Researcher: The target is the CRISPR type III-B/RAMP module-associated protein Cmr5 from Campylobacterota.

Target sequence: MSKSLEYYLPKAMDAIEQLKISNEKGEVPKQFNGYISSFGASLRQAGLLATVLVYRNENANAEESREKVVLAIEKMLGESIVVNNAVAKTMRNKVEQAAIALKLALRSYKLV

Starting minibinder: MAKKIKKAARKILRKLLARITSFDDLDDDLLREVVEMVRIYIGYLYALEGGPDHRIYRLMIPAARGTKEYREVRRLA

Predicted structure:
Amino acid sequence: MSKSLEYYLPKAMDAIEQLKISNEKGEVPKQFNGYISSFGASLRQAGLLATVLVYRNENANAEESREKVVLAIEKMLGESIVVNNAVAKTMRNKVEQAAIALKLALRSYKLV
Amino acid sequence: MAKKIKKAARKILRKLLARITSFDDLDDDLLREVVEMVRIYIGYLYALEGGPDHRIYRLMIPAARGTKEYREVRRLA
């Protein structure tokens, strides 16, 4: 498990840069800290599928920026979380580990 | 020098990460310590081995610089 977080940390940094979650000054909008924390809570409370569907909803009060949490995790995993409107049984643990790594990575940036 | 700092930070970081198995394991003190070691480790990793963006290197090392963190890692190395 600790190996998984260390493995994912550089991948989280890459995803943050590739999705332009960070700007040219290395700043990350502070809302992303909230988004990733709420993602973790929702995994526990509502489950993986429901959480991903909510975060991908473009009509939510969070613009496309909440979707970037899902996109970042998919980049880190190298695969889609939802396939055929379902999630594989092994996906929950992978997503949780990636999400924890993403939270740690986001907090390493200056939050603005 | 940079290799020793990276290795020391990695060693500390691995111990801290071993305490985290779920989101519920992240209290404020643990999160703060992990984040400081992440900044040092990743910043020096990219400085030594190259990374996709030099801005990460410049941001991570200065942000984690705190003289106390740098000295602490050096003491452990």

Modeller: Every structure and binding outcome here comes from computation rather than experiment.

Researcher: If you tried F23->V and M60->L together in the binder, what outcome would you anticipate?

Modeller: A large predicted decline. In the starting design, loop residue F23 lies against the target's G40, A99, I100 and K103, while M60 in helix 3 touches the target's M13, S108 and Y109. The mutant cannot be placed reliably on the target. Either replacement could be responsible, and the starting design remains the incumbent.

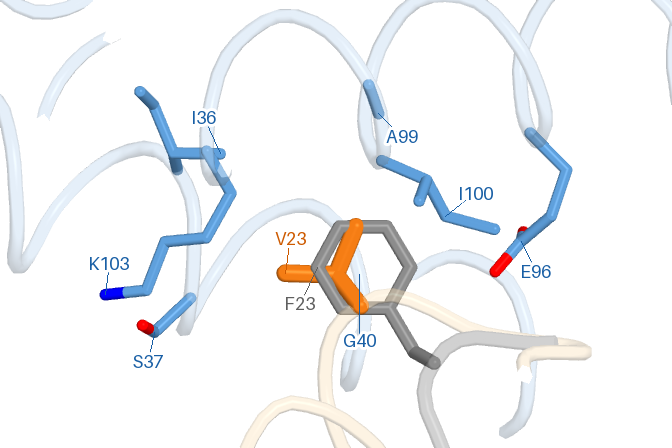
F23->V near the target's G40, A99, I100 and K103, with the old side chain gray, the new one orange and target residues blue. Only one of the repeated predictions is pictured each time, with dashes for its possible hydrogen bonds; some don't hold up in repeat predictions, and the text doesn't count them.

Researcher: Are R14->K and L26->Q together expected to increase affinity?

Modeller: No, a steep decrease is expected. The binder's R14, in helix 1, forms a salt bridge with the target's E6, and its loop residue L26 rests against the target's K103. Lysine keeps the charge with less reach, and glutamine makes a greasy contact polar. No dependable binding arrangement emerges, and the two effects can't be separated.

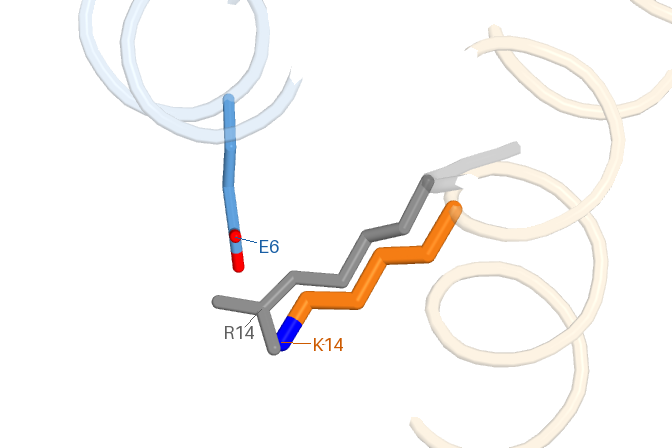
R14->K beside the target's E6.

Researcher: True or false: the R14->Y mutant binds less tightly than the incumbent.

Modeller: True, far less tightly in the prediction, with no trustworthy placement. Tyrosine has no positive charge to pair with the target's E6. Since the lysine mutant also fares badly, arginine's length and branched charged tip may matter too, though that mutant carries a second replacement.

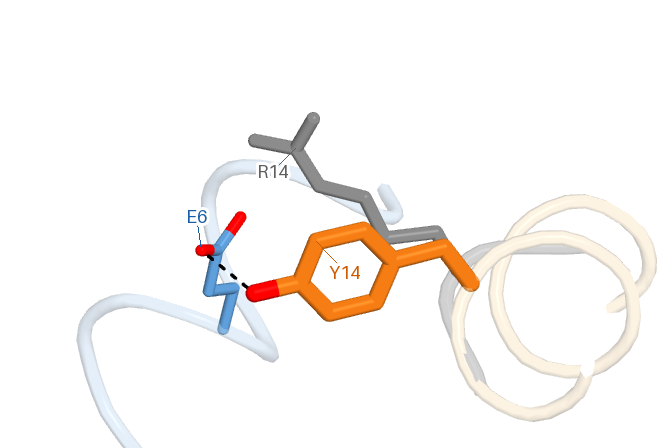
R14->Y beside the target's E6.

Researcher: Tell me if F23->Q compromises binding.

Modeller: Yes, predicted binding is badly compromised, and the binder's position becomes uncertain. Glutamine could still make the backbone hydrogen bond to the target's E96, but it lacks the flat nonpolar ring that covers G40, A99 and I100 there. That patch probably needs a large hydrophobic partner.

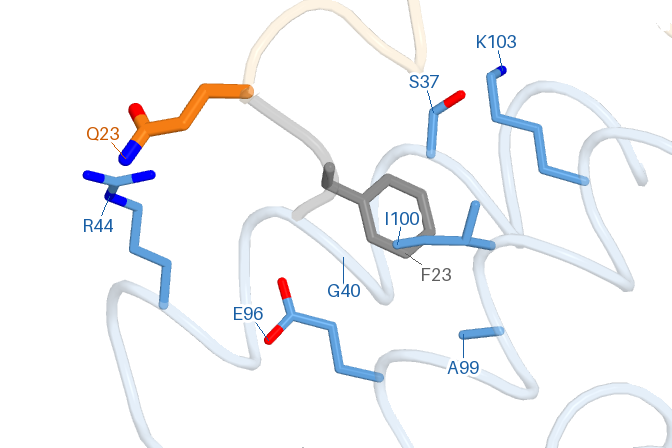
F23->Q overlaid on the incumbent's pose, near the target's G40, E96, A99, I100 and K103.

Researcher: Identify the impact of V35->N, in helix 2, on binding strength.

Modeller: Computed binding strength falls sharply. Asparagine touches the target's R107 as valine does, but the binder's L26 leaves the target's K103, and its R39 and M60 lose a hydrogen bond and a contact, respectively, with the target's S108. A polar amide may sit poorly against arginine's hydrocarbon stem and unsettle its neighbours.

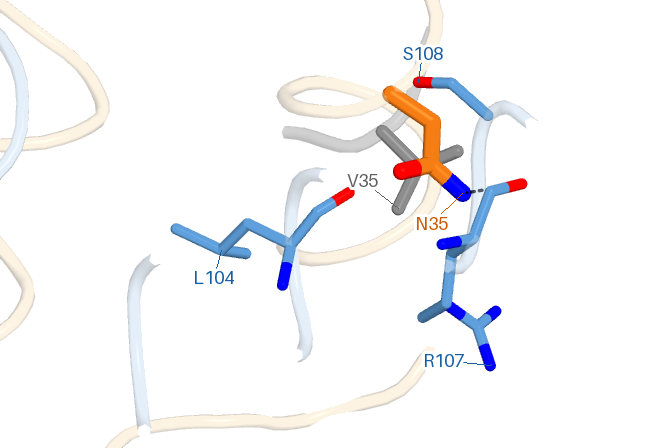
V35->N near the target's L104, R107 and S108.

Researcher: Would you expect L13->P with F23->V to loosen the binder's hold?

Modeller: Yes, the modelled hold loosens greatly, leaving no convincing complex. The binder's L13 only grazes the target's L9, but proline tends to break helices, and this one lands within helix 1. Valine again removes the ring at binder position 23. Either could suffice, so the incumbent stands.

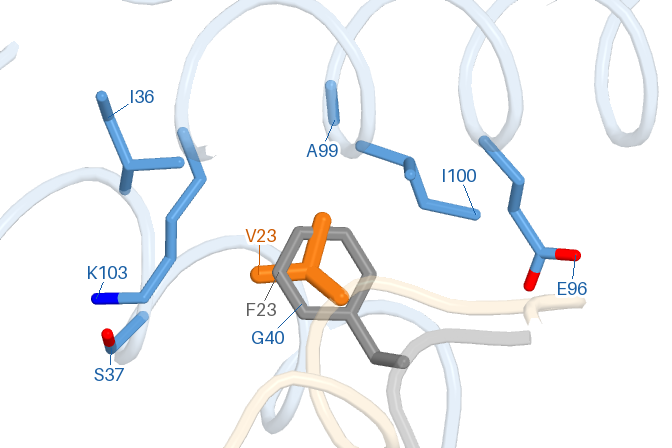
F23->V near the target's G40, A99, I100 and K103.

Researcher: What would you anticipate from R39->H?

Modeller: A large predicted decline. From helix 2, the binder's R39 hydrogen-bonds to the target's backbone at R107 and S108 and leans on S108. Histidine is shorter and mostly uncharged, so it probably can't reach and satisfy those backbone oxygens. The mutant has no well-defined position on the target.

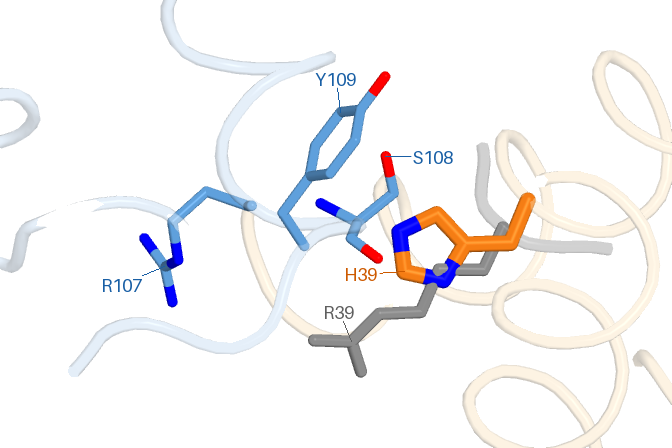
R39->H near the target's R107, S108 and Y109.

Researcher: Is L31->E expected to increase affinity?

Modeller: Yes, an increase is expected. Leucine at this helix 2 position simply rests against the target's R107. Glutamate keeps that contact and adds a salt bridge, the likely source of the gain. The binder's F23 also gains contact with the target's E96, and its Y46 hydrogen-bonds to the backbone of the target's P10. This mutant becomes the incumbent.

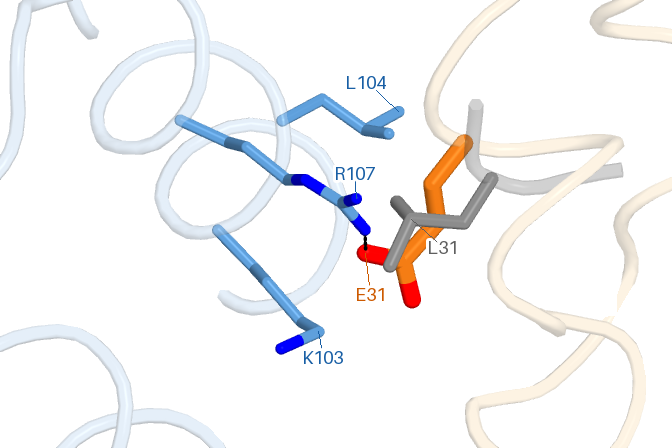
L31->E near the target's K103, L104 and R107.

Researcher: True or false: adding L59->I makes the binder bind less tightly than the incumbent.

Modeller: False, it is predicted to bind more tightly. Leucine here in helix 3 touches the target's G26, while isoleucine touches both G26 and Y109. Branching closer to the backbone may fit better against that aromatic ring. The binder's E31 also picks up the target's L104. The new incumbent carries L31->E and L59->I.

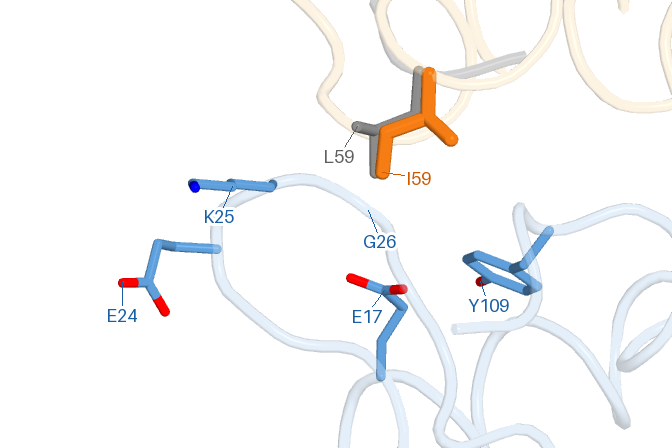
L59->I near the target's G26 and Y109.

Researcher: Tell me if D25->S with Y46->S compromises binding.

Modeller: Yes, severely, according to the prediction. Neither side chain at binder loop position 25 has a lasting target contact. The binder's Y46, in helix 2, lies against the target's P10 and hydrogen-bonds to its backbone and to D14, and serine loses all of that. The binder's T21 also loses its backbone hydrogen bond to the target's Q97. The missing tyrosine is the likelier cause, though it isn't tested alone.

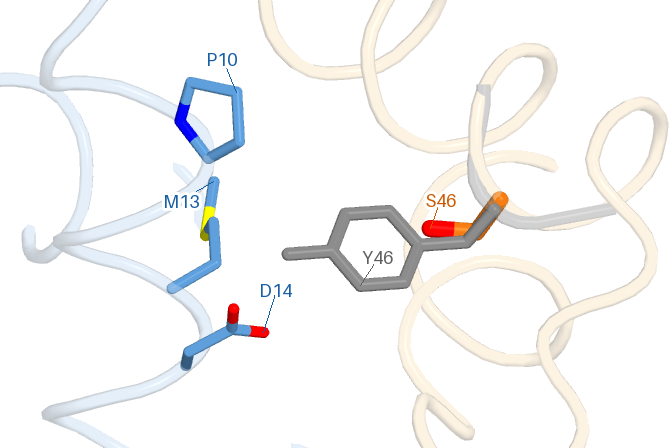
Y46->S near the target's P10, M13 and D14.

Researcher: Identify the impact of L17->M on binding strength.

Modeller: Predicted strength drops substantially. Methionine keeps this helix 1 position against the target's L5 and E6 and even reaches L9. Farther off, the binder's D28 loses a salt bridge with the target's R107, and its E31 leaves the target's L104. These shifts don't clearly explain so large a drop, though methionine's flexibility may be a cost.

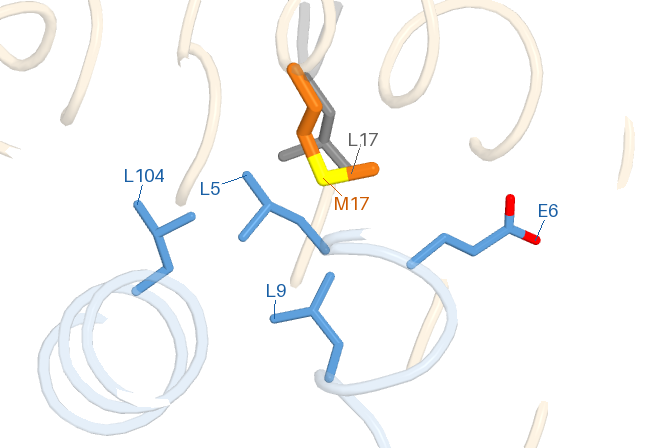
L17->M near the target's L5, E6 and L9.

Researcher: Would you expect I42->Y to loosen the hold?

Modeller: No, the modelled hold is about the same. Both side chains extend from helix 2 to the target's L9, P10 and M13, so this patch seems to have room for a ring. Other contacts trade off: the binder's I56 gains the target's Y109, for instance, while its R10 loses close contact with the target's E6. The incumbent keeps isoleucine.

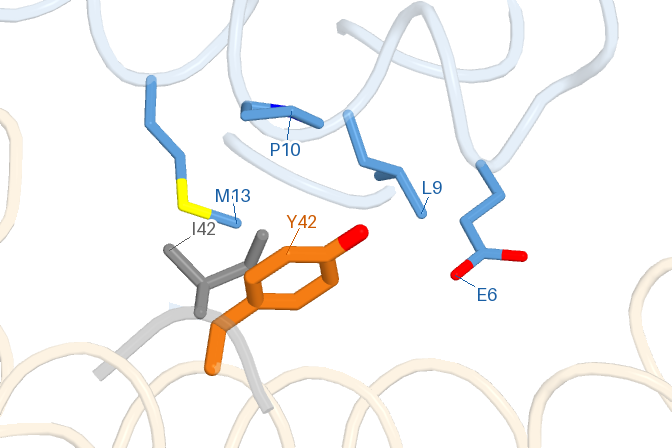
I42->Y near the target's L9, P10 and M13.

Researcher: If you tried R32->Y with A63->L, what would you anticipate?

Modeller: A predicted improvement. The binder's R32, in helix 2, puts a positive charge near the target's R107, and tyrosine removes it without making a lasting contact. In helix 3, leucine reaches the target's Y109, which alanine does not. Less repulsion, added packing or both may help. The gain comes despite the binder's D28 and E31 losing the same contacts as in the L17->M mutant. Both replacements join the incumbent.

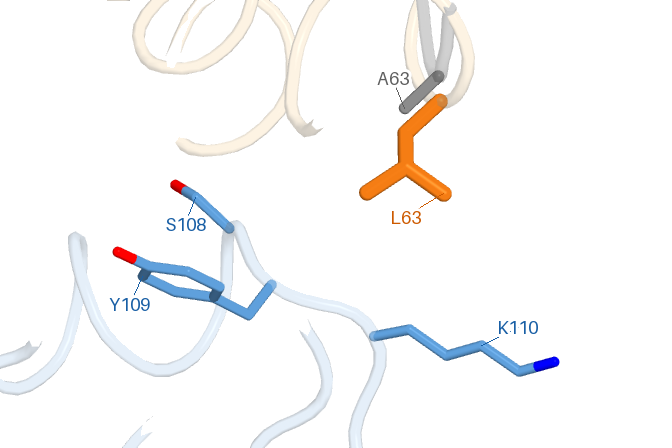
A63->L near the target's S108, Y109 and K110.

Researcher: Are D24->G and R39->K together expected to increase affinity?

Modeller: No, a large decrease is expected. Glycine gives up the salt bridge from the binder's loop to the target's R44. Lysine still touches the target's S108 but loses arginine's hydrogen bond to its backbone. The binder's R55 also lets go of the target's E17, S22 and E24. Each replacement removes a polar link, so neither can be singled out.

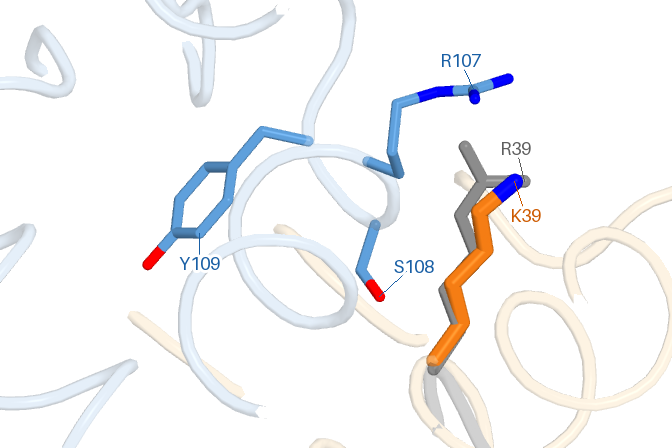
R39->K near the target's R107, S108 and Y109.

Researcher: True or false: the mutant with L17->R and T21->V binds less tightly than the incumbent.

Modeller: True, its predicted binding is much weaker. Arginine trades leucine's contacts with the target's L5 and E6 for one with S2, and valine in the loop lacks threonine's backbone hydrogen bond to the target's Q97. The binder shifts, with its R10 losing the salt bridge to the target's E6 and its R14 losing packing there. A long charged side chain may suit the surface around the target's L5 poorly, but valine could contribute too.

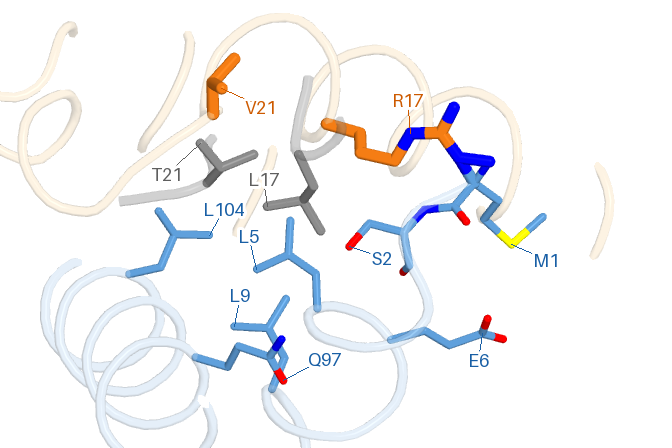
L17->R and T21->V near the target's S2, L5, E6 and Q97.

Researcher: Tell me if M60->I compromises binding.

Modeller: Yes, computed binding suffers greatly. The binder's methionine spans the target's M13, S108 and Y109, whereas isoleucine keeps only M13. The binder's F23 also loses the target's K103, and its R55 loses the target's E17 and S22. A long, unbranched side chain seems necessary here, which also fits the poor showing of the double mutant containing M60->L. The incumbent is unchanged.

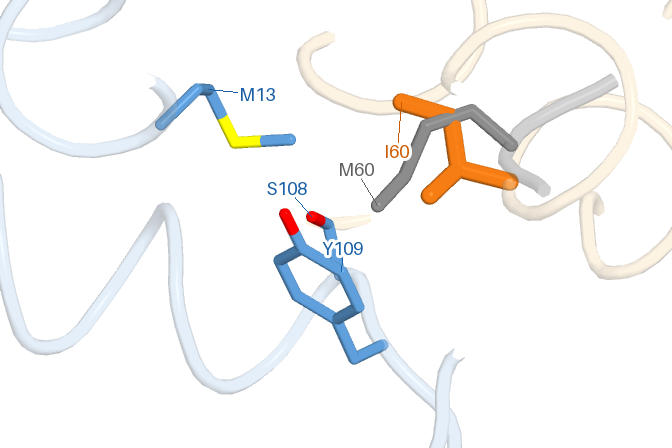
M60->I near the target's M13, S108 and Y109.

Researcher: Which design comes out best overall?

Modeller: The one carrying L31->E, R32->Y, L59->I and A63->L. It is predicted to bind far better than the starting design, with a confidently modelled interface.

Its sequence is: MAKKIKKAARKILRKLLARITSFDDLDDDLEYEVVEMVRIYIGYLYALEGGPDHRIYRIMIPLARGTKEYREVRRLA

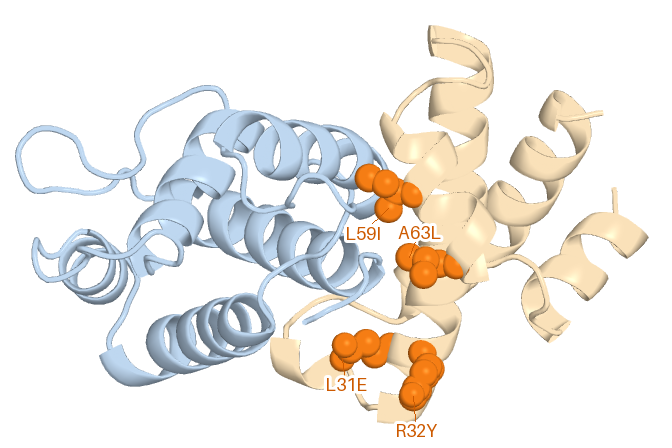
The final complex, with the target pale blue, the binder pale orange and side chains that differ from the start as orange spheres.

Researcher: What does this target want from a binder?

Modeller: The predictions favor well-fitted hydrophobic side chains. The binder's F23 covers the target's G40, A99 and I100, its L17 meets the target's L5, and its V35 lies along the target's R107. The binder's M60 bridges the target's M13, S108 and Y109, with I59 and L63 adding cover on that tyrosine. Binder position 42 accepts isoleucine or tyrosine.

They also favor matched polar partners: binder R14 for target E6, binder E31 for target R107, and binder R39 for the target's backbone at S108. With evidence only from double mutants, they support keeping binder D24 for target R44, keeping binder Y46 for target P10 and D14, and removing the positive charge at binder position 32.

In the binder, they disfavor polar replacements at 23 and 35, loss of arginine at 14 or 39, and probably proline within helix 1. Even mild-looking swaps such as L17->M and M60->I are predicted to cost heavily, so shape appears to matter as well as hydrophobicity.